User: What chemical problem does this site pose for an antibody Fv? The target is a helix-turn-helix domain-containing protein from Alicyclobacillaceae.

Target: MTDELLDFKQAAEFLRVSDKVLMKLLQEENVPARKIGNQWRFSKQALINWIAEGNSRDYTKKMRDDT

Starting Fv: VH: QVQLVQSGAEVKKPGSSVKVSCKASGGTSNRLFISWVRQAPGQGLEWMGWIISILGRTNYAQKFQGRVIITADESSNTAYMELNSLKSEDTAVYYCAKLRVTNEYISGGLDIILTFIWGQGTMVTVSS VL: DIVLTQTPLSLPVSLGDQASISCRSSQSVPESDIENQFHWYLQKPGQSPKLLIYKVSNRASGVPDRFSGSGSGTDFTLKISRVEAEDLGVYFCSQIVLYDSVTFGAGTKLELK

In silico complex, binder last:
């Protein structure tokens, strides 16, 4: 329940940013994310922690490496 | 272990501005998700607004829209609140409060808790 | 804007009394939502507020079991089964809606008769 997964559009809606802004953040700011095939996956919990506390190093690597 | 240390007390005249700083230390991140909350003497807590530093976004309470400016500088781990056109009614203690996110086991499983770490407060006195 | 209405605003007690504080929100608190959460704080004189009860009914670390929170939807209650001297102060309900706002009730001053 606490680790709900979002696709790209859902993540942009959750962060209340445009798709363009989210892509820029993915490129520049170590957003915790996975790329599974051609699709991005985001943890809601990780995104909340990222905006408030910053990344856990282990969580960020885990999310992206599953791509 | 995160601590918020605010700038010192200020005495201001009506019509002037005040800028209060809030420095975060003791954490492993320079993220600043900071609320500003004030409390007039003998009164309740009044949320003024917040900034989410990584998103560059602010939200202000309607009462303060147009008079408050909240900013953050991640490189110095410092947030600021500026209140303009001061009146005697703005005499209050001004708190910064950093959003803290925790995962905790509670009845029914793991959950996300959104709470605050509070600064010590800054007294701003507005008098003629 | 969300409005939290606390009653009473002043609650005079004797030590050992039960105490009950109500808070009503203008916006419902979902039962299981990470973006919309309801908490109680205690503020003692000269201090910053301290978290007392999080997510309606969960005691914060170090909070004695004489404190309990309950409620759902728009109506919430904080109870103290036996008031002790250390419980005196001002109690605030609070609702946080992520990306929108934080709201506080006006406060309930728990004080000796």
């Amino acid at each position: 329940m606490t680790d709900e997964l979002l696709d790209f559009k859902q993540a942009a809606e959750f962060l209340r940013v445009s798709d363009k802004v989210l892509m820029k953040l993915l490129q520049e700011e170590n957003v915790p994310a996975r790329k599974i095939g051609n699709q991005w996956r985001f943890s809601k919990q990780a995104l909340i922690n990222w905006i408030a506390e910053g990344n856990s190093r282990d969580y960020t690597k885990k999310m992206r490496d599953d791509t | 272990q995160v601590q918020l240390v605010q700038s010192g007390a200020e005495v201001k005249k009506p019509g002037s501005s005040v800028k209060v700083s809030c420095k975060a230390s003791g954490g492993t991140s320079n993220r600043l998700f900071i609320s500003w909350v004030r409390q007039a003497p003998g009164q309740g807590l009044e949320w003024m607004g917040w900034i989410i530093s990584i998103l560059g976004r602010t939200n202000y309470a309607q009462k303060f829209q147009g008079r408050v400016i909240i900013t953050a500088d991640e490189s110095s781990n410092t947030a600021y609140m500026e209140l303009n056109s001061l009146k005697s009614e703005d005499t209050a203690v001004y708190y910064c409060a950093k959003l803290r996110v925790t995962n905790e086991y509670i009845s029914g499983g793991l959950d996300i808790i959104l709470t605050f770490i509070w600064g010590q407060g800054t007294m701003v006195t507005v008098s003629s | 804007d969300i409005v939290l209405t606390q009653t009473p605003l002043s609650l005079p007690v004797s030590l050992g009394d039960q105490a009950s504080i109500s808070c009503r929100s203008s916006q419902s608190v979902p039962e299981s939502d990470i973006e919309n959460q309801f908490h109680w704080y205690l503020q003692k004189p000269g201090q910053s507020p301290k978290l007392l009860i999080y997510k309606v009914s969960n005691r914060a670390s170090g909070v004695p079991d004489r404190f309990s929170g309950s409620g759902s939807g728009t109506d919430f209650t904080l109870k103290i089964s036996r008031v002790e001297a250390e419980d005196l102060g001002v109690y605030f309900c609070s609702q946080i809606v992520l990306y929108d706002s934080v709201t506080f009730g006006a406060g309930t001053k728990l004080e000796l008769k």

Reply: The Fv must cover a hydrophobic helical surface, including F14, I48, W50 and I51, while satisfying nearby backbone groups and the charges of R16, K44 and E53. All structures and outcomes here are computed predictions, not measurements. Numbering is sequential along each chain; binder residues carry VH or VL, and unmarked residues are the target's.

User: What does VH L99K+R100K do? Both CDR-H3 residues graze E53, and the leucine also brushes A52.

Reply: It is predicted to weaken binding. VH K99 rests on A52, but neither lysine forms a salt bridge with E53. VH S29 loses its hydrogen bond to the E53 backbone and VH I54 leaves E29, suggesting that neighbouring loops shift.

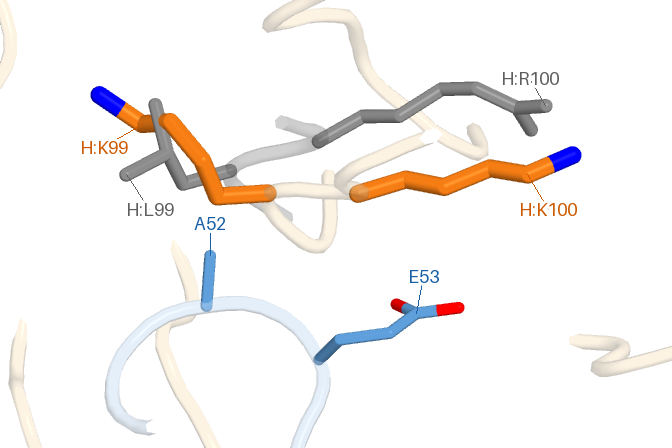
VH L99K+R100K near A52 and E53, with old side chains gray, new ones orange and target residues blue. Here and below, any dashes link polar atoms that lie close in one sampled model; the discussion ignores those that don't recur across predictions.

User: And VH F33Q+I52F? In CDR-H1, VH F33 lies against I51 and A52; in CDR-H2, VH I52 just reaches I51.

Reply: This variant scores below the incumbent. Both new residues contact I51, the glutamine hydrogen-bonding to its backbone, and VL D100 pairs with R16. However, VH I54 leaves I51 and VH K98 loses its salt bridge to E53, losses that may outweigh the gains.

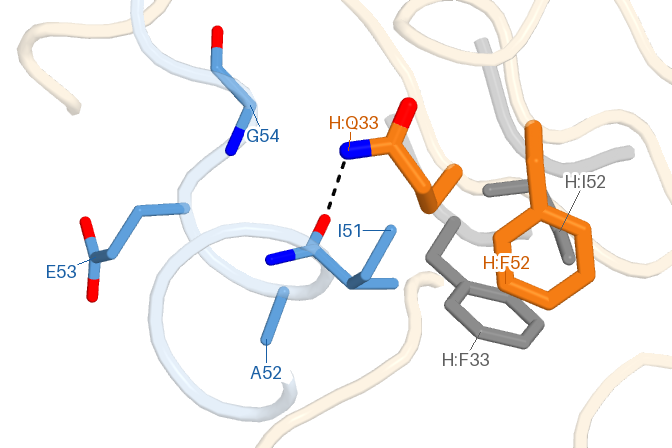
VH F33Q+I52F beside I51, A52 and E53.

User: VH F33L+L55P replaces the same phenylalanine and a CDR-H2 leucine that covers W50 and I51. What happens?

Reply: Predicted binding is far weaker, and no reliable pose emerges. Proline restricts the backbone and could distort the loop, though losing the aromatic ring may also matter.

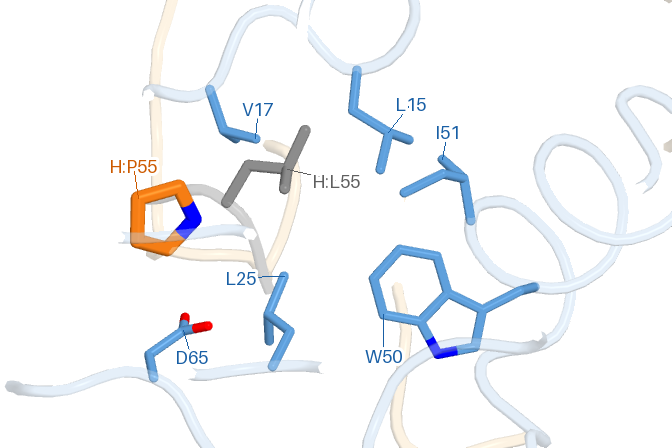
VH L55P with L15, W50 and I51.

User: What about VH I54V, where the CDR-H2 isoleucine touches E29, W50 and I51?

Reply: It scores level with the incumbent, which stays. Valine reaches the same residues, so the extra carbon appears dispensable.

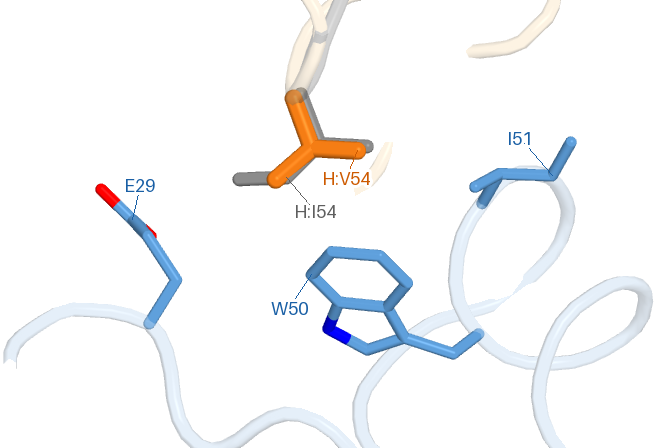
VH I54V against E29, W50 and I51.

User: How does VH L99D+L110H fare? In CDR-H3, VH L99 skims A52 and E53, while VH L110 has no lasting contact.

Reply: It scores far below the incumbent, with no dependable pose to inspect. Aspartate near E53 could be repelled, but the histidine's share is unknown.

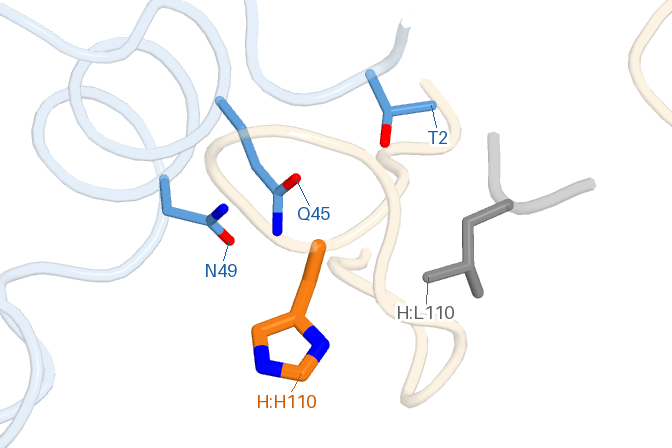
VH L110H, laid onto the earlier design's pose, with T2, Q45 and N49.

User: And VH F33I+L55I, at the residues covering W50, I51 and A52?

Reply: It is predicted to bind more weakly. VH I33 keeps I51 and A52, but VH I55 trades W50 and I51 for V17. Hydrogen bonds from VH K98 to A52 and VH N103 to Q45 also disappear. Both substitutions remain hydrophobic, so shape probably matters here.

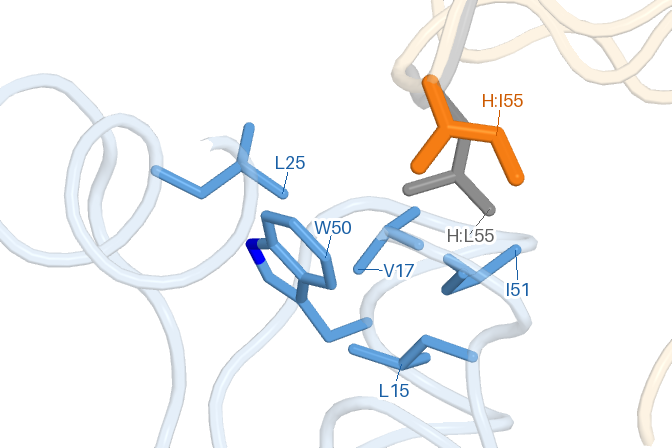
VH L55I among V17, W50 and I51.

User: What about VH R57Q? This CDR-H2 arginine lies against R16 and hydrogen-bonds to its backbone.

Reply: The substitution is predicted to strengthen binding, and this variant becomes the incumbent. Glutamine hydrogen-bonds to the backbones of both L15 and R16, and VH L55 gains contact with L15. A neutral amide probably suits this spot because it offers hydrogen bonds without setting one positive charge beside another.

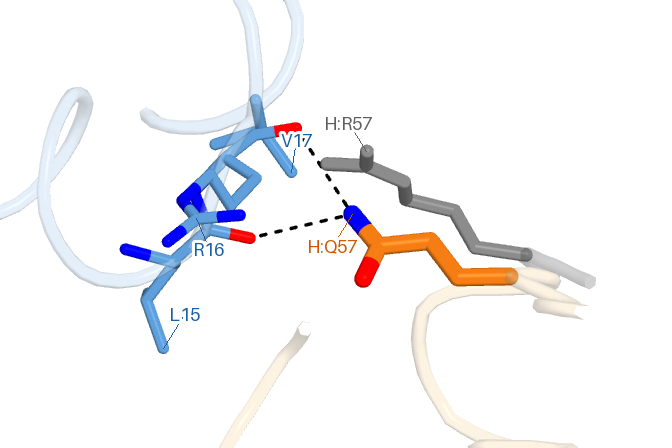
VH R57Q beside L15, R16 and V17.

User: What does VL S32F do, given that the CDR-L1 serine hardly reaches M1?

Reply: Predicted binding is essentially unchanged, so the incumbent stays. The ring settles against M1, but a probably mobile chain end may offer little reward.

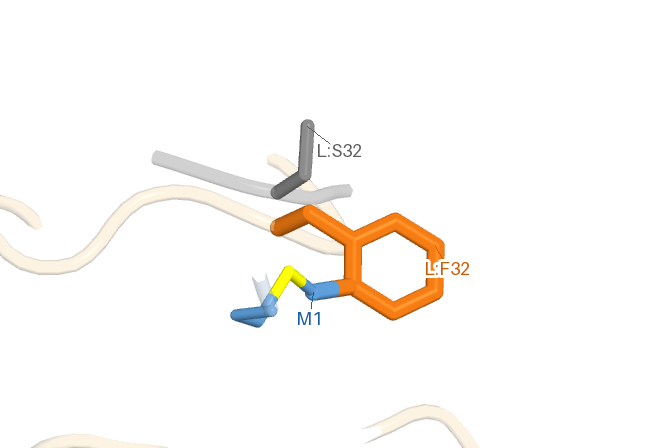
VL S32F near M1.

User: And VH V101Q+VL L98E? The CDR-H3 valine contacts I48 and N49, and its backbone hydrogen-bonds to E53. The CDR-L3 leucine rests on I48.

Reply: The variant is predicted to bind far more weakly. VH Q101 still meets I48 and N49 and hydrogen-bonds to the N49 and N55 backbones, but the E53 bond is gone. VL E98 leaves I48 for a salt bridge with R16, while VL E35 loses F14 and VL Y99 loses L15. New polar bonds apparently cannot replace the hydrophobic cover around I48, although neither substitution is isolated.

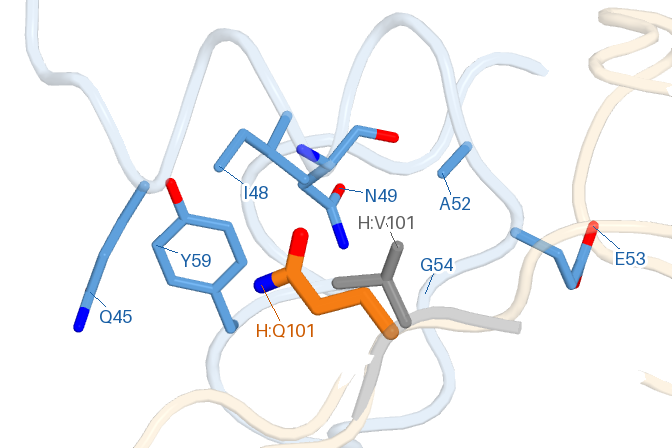
VH V101Q with I48, N49 and E53.

User: How about VH G109Y, at a CDR-H3 glycine that grazes M1?

Reply: It scores about even and is not kept. Tyrosine lies against M1, again suggesting that covering the N-terminus adds little.

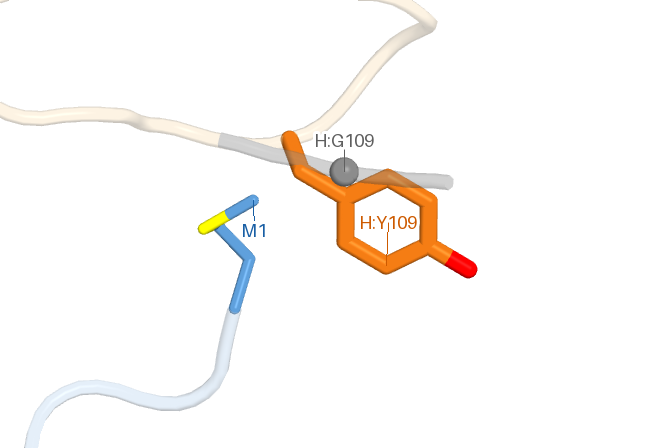
VH G109Y near M1.

User: In the incumbent, VH L99 sits against A52. What does VH L99F do?

Reply: It leaves predicted binding much the same and is set aside. Phenylalanine only brushes A52 and E53, while VH R31 gains contact with I51. The position seems to tolerate another large hydrophobic residue.

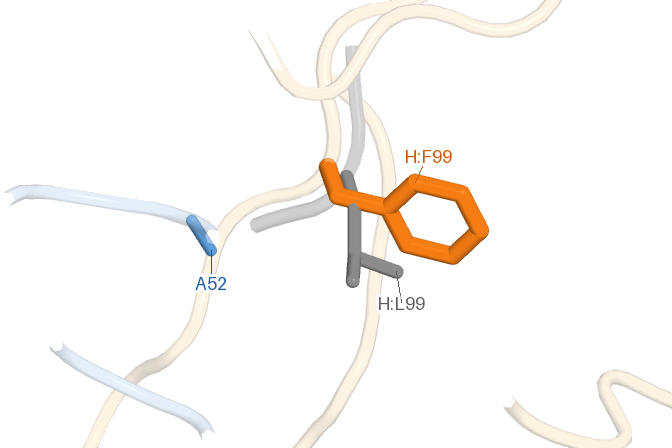
VH L99F beside A52.

User: And VH S29A+L55P? The CDR-H1 serine hydrogen-bonds to the E53 backbone, and the leucine now covers L15, W50 and I51.

Reply: This scores far below the incumbent and yields no trustworthy pose. Both variants with this proline fare similarly, making it the likely cause, though alanine also removes a hydrogen-bonding hydroxyl.

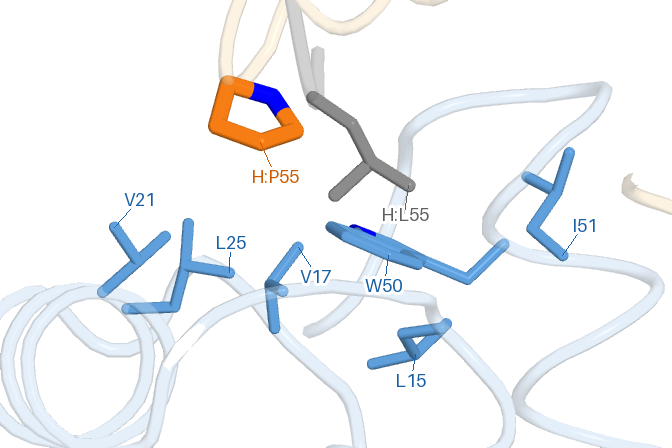
VH L55P with L15, W50 and I51.

User: What does VH I54V do with VH Q57 present? The isoleucine still touches E29, W50 and I51.

Reply: Again predicted binding holds steady, and isoleucine stays. Valine preserves those contacts, and a new salt bridge between VH R31 and E29 brings no evident benefit.

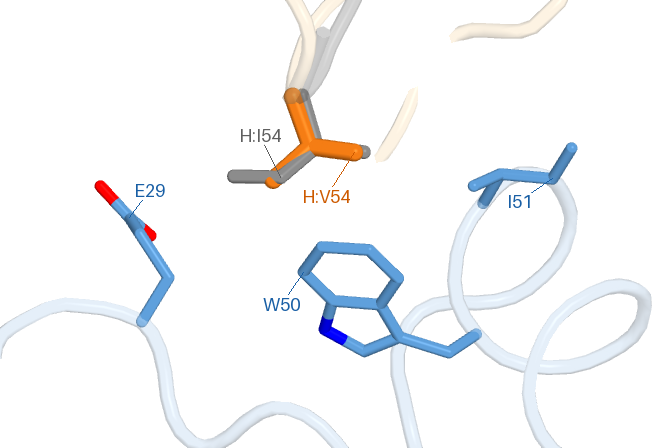
VH I54V against E29, W50 and I51.

User: What about VH T28I+VL I34N? The CDR-H1 threonine skims E53; the CDR-L1 isoleucine contacts M1, K44 and I48.

Reply: The pair scores on a par with the incumbent, which stays. VH I28 still only skims E53, and VL N34 merely brushes Q45 and I48. VH V101 gains A52 and the VH L110 backbone hydrogen-bonds to Q45, possibly offsetting the lost packing.

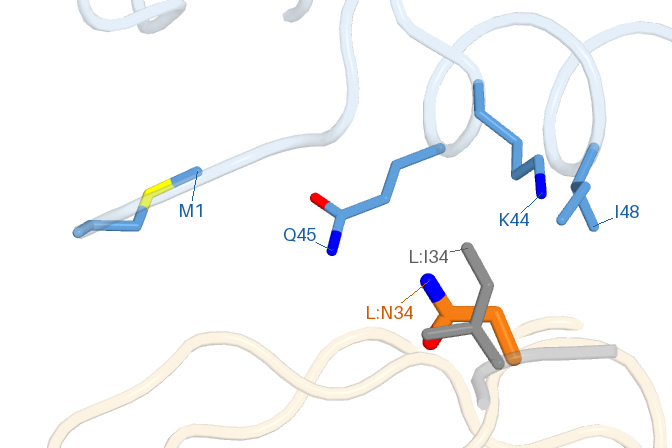
VL I34N near K44, Q45 and I48.

User: And VH L99A+D111G? The leucine rests on A52, and the CDR-H3 aspartate just reaches M1.

Reply: It is predicted to weaken binding. Alanine only grazes A52 and E53, and glycine makes no stable contact. Reduced packing or a more flexible loop could be responsible.

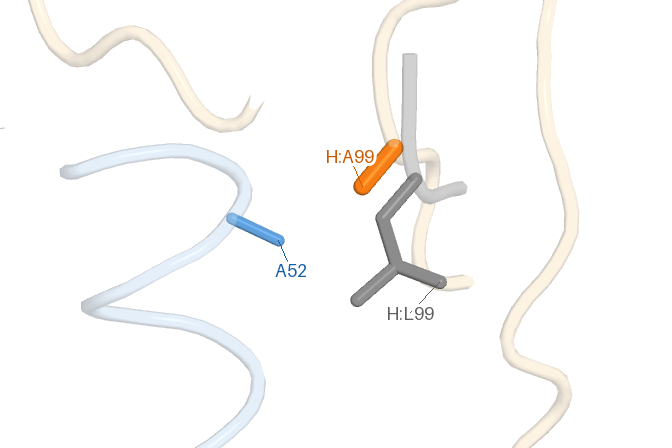
VH L99A beside A52.

User: How does VH I54L fare, at the isoleucine against E29, W50 and I51?

Reply: It scores below the incumbent. Leucine keeps those partners, but neighbouring VH L55 loses W50; new bonds from VH R31 to E29 and VH L110 to Q45 do not compensate. Since valine is tolerated, branching at the beta carbon may help these neighbours fit together.

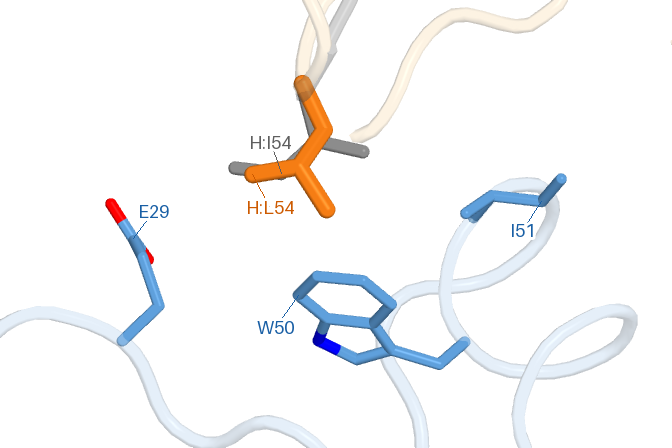
VH I54L against E29, W50 and I51.

User: What about VH I112L+VL Y99F? The CDR-H3 isoleucine contacts Q45 and I48. The CDR-L3 tyrosine lies on F14, L15 and R16, with a backbone hydrogen bond to R16.

Reply: This variant is predicted to bind more tightly and becomes the incumbent. VH L112 keeps Q45 and I48. VL F99 keeps the tyrosine's packing partners and adds I51, though the hydrogen bond disappears; VH R31 also reaches I51. Dropping the hydroxyl may seat the ring better on this hydrophobic patch, but either substitution could supply the gain.

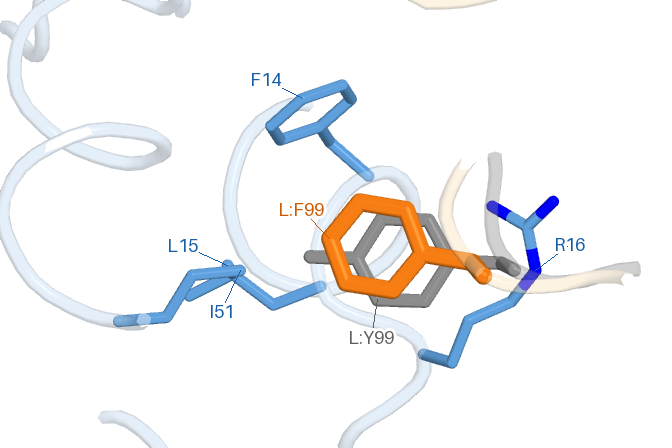
VL Y99F among F14, L15, R16 and I51.

User: Which design is best overall?

Reply: The one carrying VH R57Q+I112L+VL Y99F. It scores far above the start, with moderate confidence in its predicted interface.

Final Fv: VH: QVQLVQSGAEVKKPGSSVKVSCKASGGTSNRLFISWVRQAPGQGLEWMGWIISILGQTNYAQKFQGRVIITADESSNTAYMELNSLKSEDTAVYYCAKLRVTNEYISGGLDLILTFIWGQGTMVTVSS VL: DIVLTQTPLSLPVSLGDQASISCRSSQSVPESDIENQFHWYLQKPGQSPKLLIYKVSNRASGVPDRFSGSGSGTDFTLKISRVEAEDLGVYFCSQIVLFDSVTFGAGTKLELK

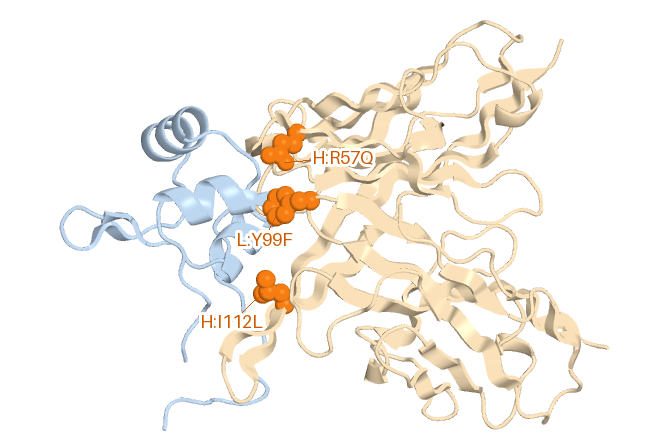
The final complex, with the target pale blue, the binder pale orange and side chains that differ from the start as orange spheres.

User: So what does this target want from a binder?

Reply: The predictions favor closely fitted hydrophobic side chains: VH F33 on I51 and A52, beta-branched isoleucine or valine at VH 54 and leucine at VH 55 over W50 and I51, and a large nonpolar residue at VH 99. VH V101, VH L112 and VL L98 cover I48, while VL F99 spans F14, L15 and I51. Of these positions, only VH 54 and VH 99 are varied alone, so the other preferences are less certain.

Around that core, they favor a neutral amide at VH 57 for the L15 and R16 backbone. The best model also retains backbone-directed hydrogen bonds from VH S29 and VH R31, and salt bridges from VH K98 to E53 and VL E35 to K44.

They argue against leucine at VH 54 and, from paired substitutions, against proline or isoleucine at VH 55, small or charged residues at VH 99, and making VH 101 and VL 98 polar together. Extra bulk against M1 brings no predicted gain.